# Side-chain replacements in a nanobody against a bacterial metal-sulfur cluster assembly factor

Target, a metal-sulfur cluster assembly factor from candidate-phyla bacteria (possibly one domain of the protein): MEKKTKYNFGEKHLYYKILNRVLDPELGIGVADMGLIYDVKVDKKGFAHVVMTLTSMGCPLAPDIAADIDSIMRTTKGVKDVDIEVVWDPPWTPDKMKPEIKEMLFGC

Starting nanobody: QVQLQESGGGLVQAGGSLRLSCAASGQTLSNFPMGWFRQAPGKEREFVALILGLSGATYYADSVQGRFTISRDNAETTVYLQMNSLKPEDTAVYYCAAYLRPSPDSVTVRTYWGQGTQVTVSS

The site centred on the target helix containing Pro63, Asp64, Ile65, Ala67, Asp68, Asp70, Ser71, Ile72, Arg74 and Thr75. Beside it lay Arg21 from another helix and the loop residues Val22, Pro25 and Lys80. The starting nanobody met this surface with all three CDRs and with framework residues Glu44 and Phe47. Numbering is sequential along each chain and follows no antibody scheme.

All structures and binding effects described here were computed, and none was measured in a laboratory. Each candidate carried one replacement and was compared with the reference, the best design up to that point, which was initially the starting nanobody.

## Y99R in CDR3

For the binder carrying Y99R, predicted association with the target was strongly disfavored relative to the reference. Tyr99 had packed against target Ser71 and Arg74, whereas the arginine candidate yielded no reliable bound structure. Exchanging a flat aromatic ring for a positive side chain probably removed a packing surface and introduced repulsion from Arg74. Tyr99 was retained.

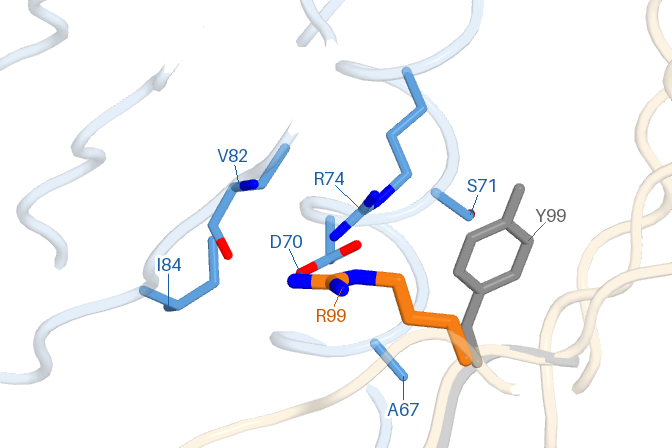
Y99R overlaid on the reference pose near target Ser71 and Arg74, with the old side chain gray, the new one orange and target residues blue. Each close-up shows one of several predicted models, with close polar atoms joined by dashes; the description keeps to bonds found in a majority of the models.

## L52R in CDR2

L52R was predicted to be highly unfavorable for binding. Leu52 had rested against target Val22 and Asp68, and with arginine the binder could not be placed with confidence. Although Asp68 offered an opposite charge, a long, polar side chain was likely a poor substitute for leucine beside the nonpolar Val22. The replacement was discarded.

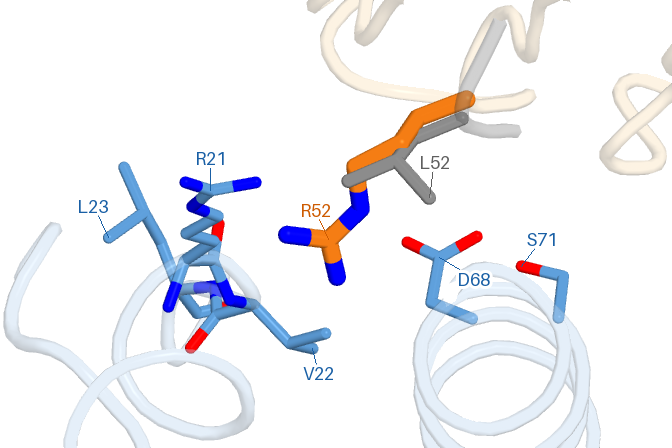
L52R overlaid on the reference pose, with target Arg21, Val22 and Asp68.

## S30G in CDR1

Under S30G, modelled binding was essentially unaffected. Ser30 had no persistent contact with the target, and glycine only grazed target Asp64. The serine hydroxyl thus appeared to contribute little at this edge of the interface. The reference was unchanged.

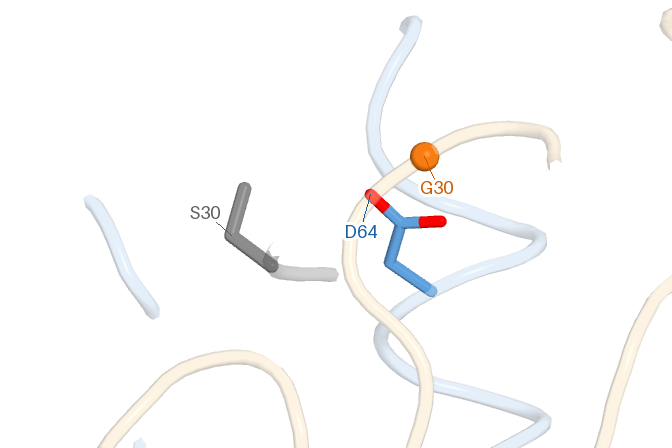
S30G near target Asp64, with the earlier binder overlaid on the new pose.

## A57S in CDR2

Carrying A57S, the binder was predicted to bind much like the reference. Neither alanine nor serine maintained contact with the target, so the added hydroxyl had no evident partner across the interface. Ala57 was kept.

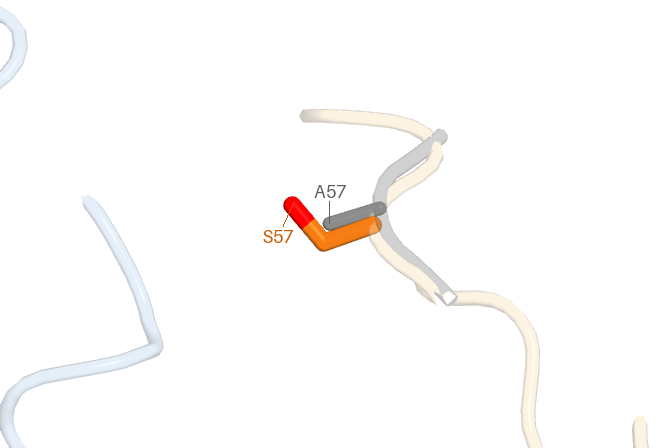
A57S, with no target residue near enough to be drawn.

## D105T in CDR3

The D105T candidate was expected to bind the target about as well as the reference. Neither side chain engaged the target consistently. Removing a negative charge might matter near an acidic helix, but this position was apparently too remote for that. The replacement was not carried forward.

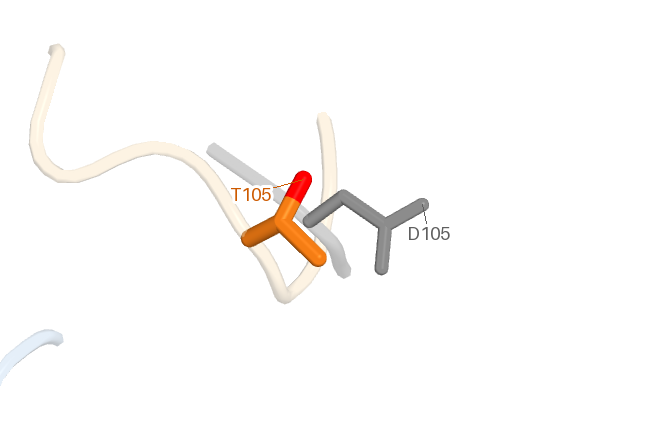
D105T, with no target residue within the drawing range.

## G53K in CDR2

Introducing G53K resulted in a large predicted loss of binding. Gly53 had formed a backbone hydrogen bond to target Asp68, and the lysine candidate gave no dependable pose. Glycine permits close approach and backbone angles that other residues adopt poorly. Losing either could have outweighed any attraction between lysine and target Asp64 or Asp68. Gly53 remained in place.

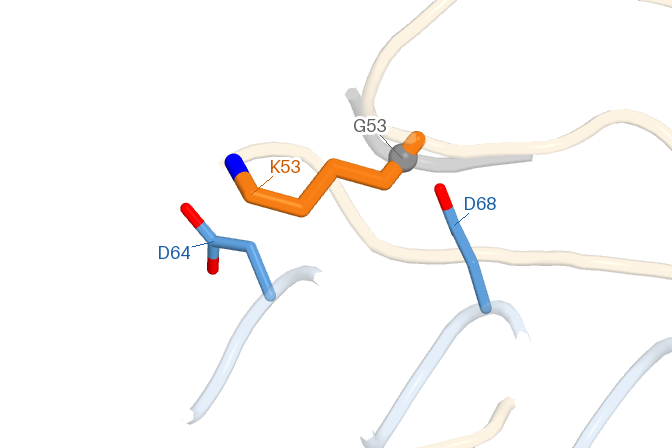
G53K beside target Asp64 and Asp68.

## L54N in CDR2

With L54N, computed association was disfavored relative to the reference. Leu54 had packed on target Pro25, Asp64 and Ile65 while its backbone hydrogen-bonded to Asp68. Asparagine kept that bond, added another to Asp68 and packed against it, but lost the leucine's other contacts. The extra hydrogen bond apparently did not repay the loss of nonpolar packing on Pro25 and Ile65. Leu54 was retained.

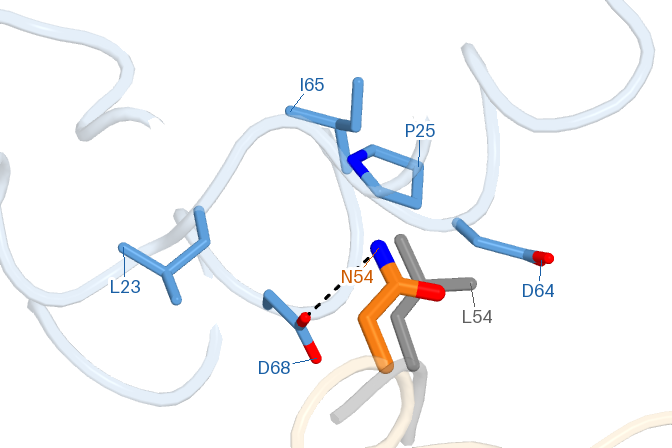
L54N among target Pro25, Asp64, Ile65 and Asp68.

## P33I in CDR1

P33I was strongly unfavorable for predicted binding. Pro33 had lain against Ala67, Asp68 and Ser71 of the target helix, and no trustworthy complex emerged with isoleucine. Since both residues are nonpolar, the likelier causes were the bulkier, branched side chain and the loss of proline's backbone restraint. The candidate was set aside.

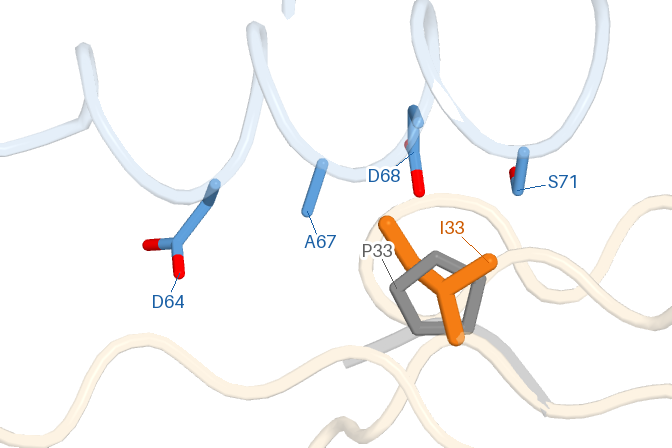
P33I overlaid on the reference pose, facing target Ala67, Asp68 and Ser71.

## Y59V in CDR2

Under Y59V, predicted binding to the target was better. Tyr59 had packed on target Arg21 and Ile72; valine gave up Arg21, kept Ile72 and reached Thr75. Elsewhere, binder Leu52 gained contact with target Ile72, and binder Val107 with target Ala66. A compact aliphatic side chain suited the isoleucine and threonine surface, and removing the ring may have let the binder settle more closely along the helix. This candidate became the reference.

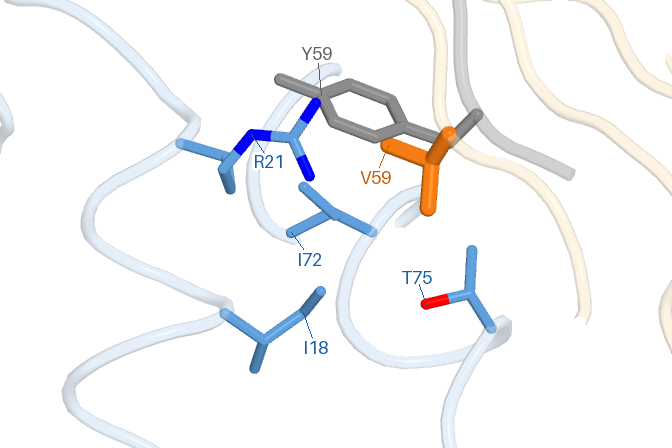
Y59V with target Arg21, Ile72 and Thr75.

## L52N in CDR2

Carrying L52N, the binder was predicted to bind far worse than the Y59V reference. Leu52 had packed on target Val22, Asp68 and Ile72, of which asparagine retained only Asp68. A new contact between binder Ser55 and target Leu23 did not compensate. Asparagine is close to leucine in size, which suggested that the position depended on nonpolar character to cover Val22 and Ile72. Leu52 was kept.

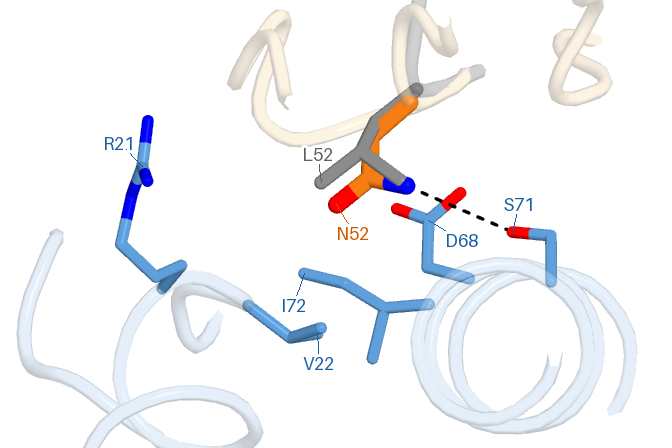
L52N facing target Val22, Asp68 and Ile72.

## V109A in CDR3

The V109A candidate bound about as well as the reference in the predictions. Val109 had touched target Ala67 and Asp70, whereas alanine reached only Asp70, and binder Val107 also lost its contact with target Ala66. These small packing contacts appeared to be dispensable. With no gain, the reference kept Val109.

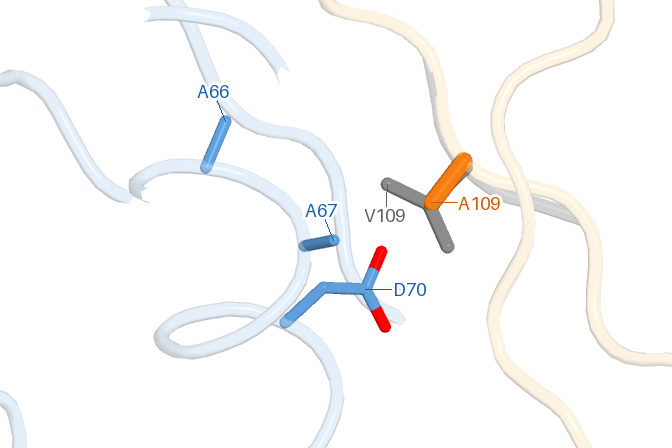
V109A next to target Ala66, Ala67 and Asp70.

## L52Y in CDR2

Taking on L52Y caused a severe loss of computed binding. Leucine had fitted against target Val22, Asp68 and Ile72, but the tyrosine candidate had no well-defined bound position. The rigid ring and its hydroxyl were probably too large for this space. Together with the arginine and asparagine results, this pointed to a need for a medium-sized aliphatic residue. The reference was unchanged.

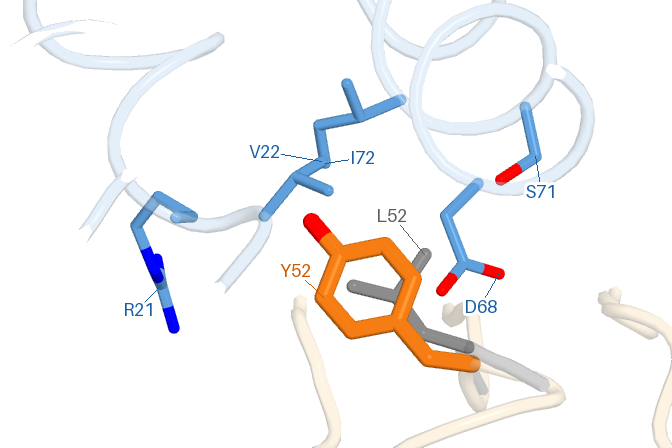
L52Y among target Val22, Asp68 and Ile72.

## P33R in CDR1

For the binder carrying P33R, modelled association was heavily disfavored relative to the reference. Arginine preserved the proline's contacts with target Ala67, Asp68 and Ser71 and added a salt bridge to Asp68. However, binder Glu44 lost its salt bridge to target Lys80, binder Val59 left target Thr75, and binder Val107 lost a contact with target Val86. Accommodating the long side chain may have shifted the binder, at a cost that the new ion pair could not cover. Pro33 was retained.

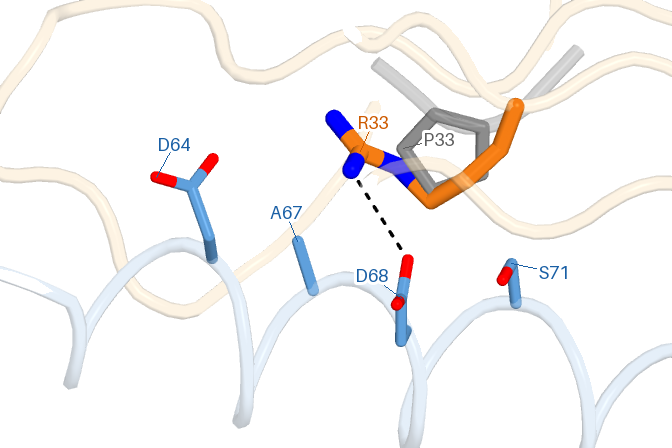
P33R against target Ala67, Asp68 and Ser71.

## R101P in CDR3

R101P was predicted to be favorable for binding. In the reference, Arg101 packed on target Pro63 and formed a salt bridge with target Asp64. Proline kept the packing without the salt bridge, and binder Val109 gained contact with target Ala66. These contacts alone did not explain the improvement. Proline may have stiffened CDR3 in a suitable shape, while an exposed ion pair is often worth little because both partners must shed water. The candidate, carrying Y59V and R101P, became the reference.

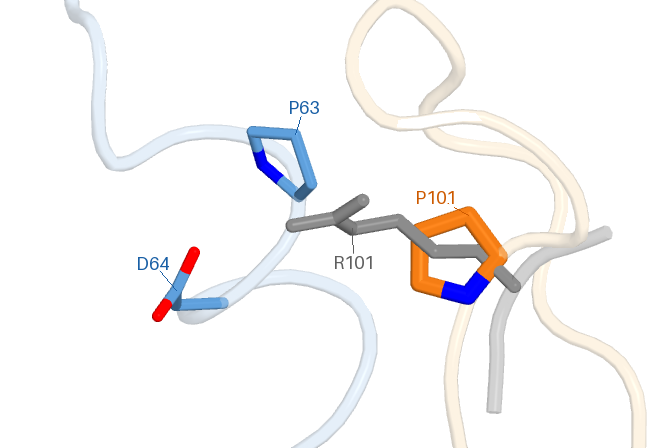
R101P beside target Pro63 and Asp64.

## L50F in CDR2

Under L50F, predicted binding was much worse. Leu50 had spanned target Ser71, Ile72 and Thr75, but phenylalanine touched only Ser71. The larger residue therefore covered less of the helix, probably because its flat ring could not follow the surface that the branched leucine matched. The replacement was discarded.

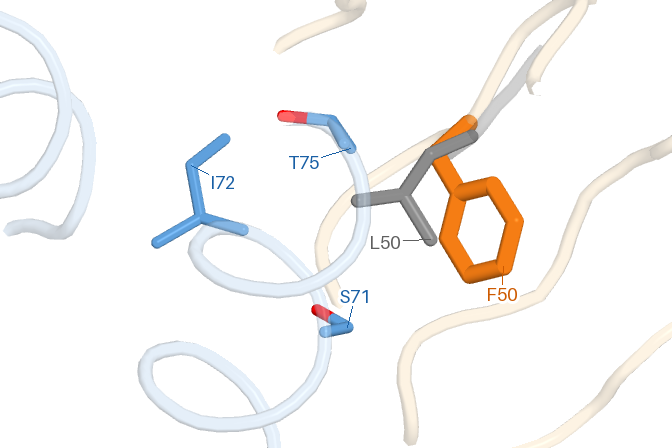
L50F with target Ser71, Ile72 and Thr75.

## P33L in CDR1

Carrying P33L, the binder was expected to bind far more weakly than the reference. The leucine candidate produced no convincing complex, whereas proline had packed on target Ala67, Asp68 and Ser71. Isoleucine, arginine and leucine had each been costly here, consistent with tight space, a need for proline's backbone geometry, or both. Pro33 was again kept.

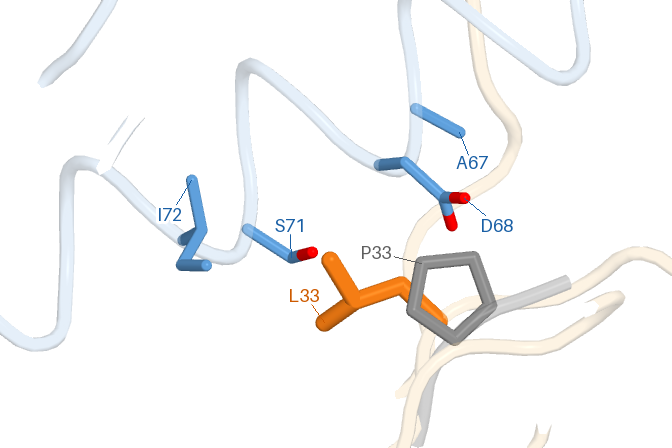
P33L overlaid on the reference pose near target Ala67, Asp68 and Ser71.

## T111D in CDR3

The T111D candidate was predicted to bind about equally to the reference. Thr111, hydrogen-bonded to target Arg74 in the starting design, made only marginal contact with it in the reference. Aspartate packed against Arg74 and formed a salt bridge, but the cost of desolvating the charges may have cancelled the attraction. The replacement was not adopted.

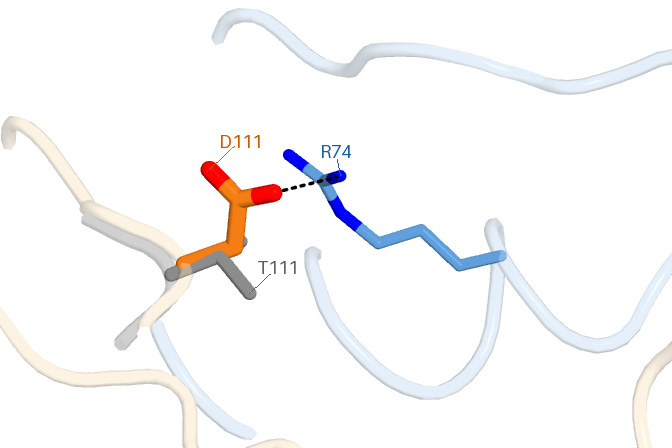
T111D next to target Arg74.

## The resulting design

The best design carried Y59V and R101P. It was predicted to bind far better than the starting nanobody, and its interface was modelled with confidence. That interface also included a backbone hydrogen bond from binder Thr58 to target Arg21.

Final nanobody: QVQLQESGGGLVQAGGSLRLSCAASGQTLSNFPMGWFRQAPGKEREFVALILGLSGATVYADSVQGRFTISRDNAETTVYLQMNSLKPEDTAVYYCAAYLPPSPDSVTVRTYWGQGTQVTVSS

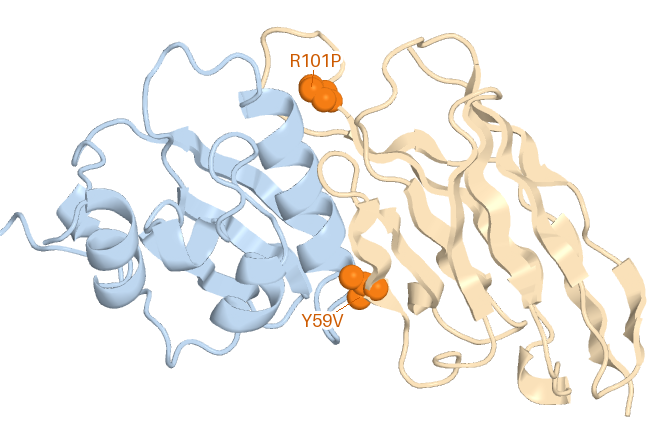
The final complex, with the target pale blue, the binder pale orange and the side chains changed by Y59V and R101P as orange spheres.

## What the target required

The predictions favored closely fitted, mostly aliphatic packing along the target helix. In CDR2, this meant Leu50 on target Ser71, Ile72 and Thr75, Leu52 on Val22 and Ile72, Leu54 on Pro25 and Ile65, and the compact Val59 on Ile72 and Thr75. Gly53 and Leu54 also supplied backbone hydrogen bonds to target Asp68. Outside CDR2, the preferred binder residues were Pro33 against target Ala67, Asp68 and Ser71, the aromatic Tyr99 against Ser71 and Arg74, and Pro101 against Pro63. Binder positions 30, 57, 105, 109 and 111 tolerated the replacements tried, without benefit. The framework contacts, Glu44 with target Lys80 and Phe47 with target Thr75, were present in the final design, but neither binder residue was varied.

The predictions disfavored aromatic rings at binder positions 50, 52 and 59, polar side chains at 52 and 54, larger residues at 33 and 53, and arginine at 99. Although the helix carried several charges, new salt bridges at 33 and 111 brought no net gain, and predicted binding improved when the one at 101 was given up for proline. On this surface, the predictions favored shape and nonpolar fit over added charge pairing.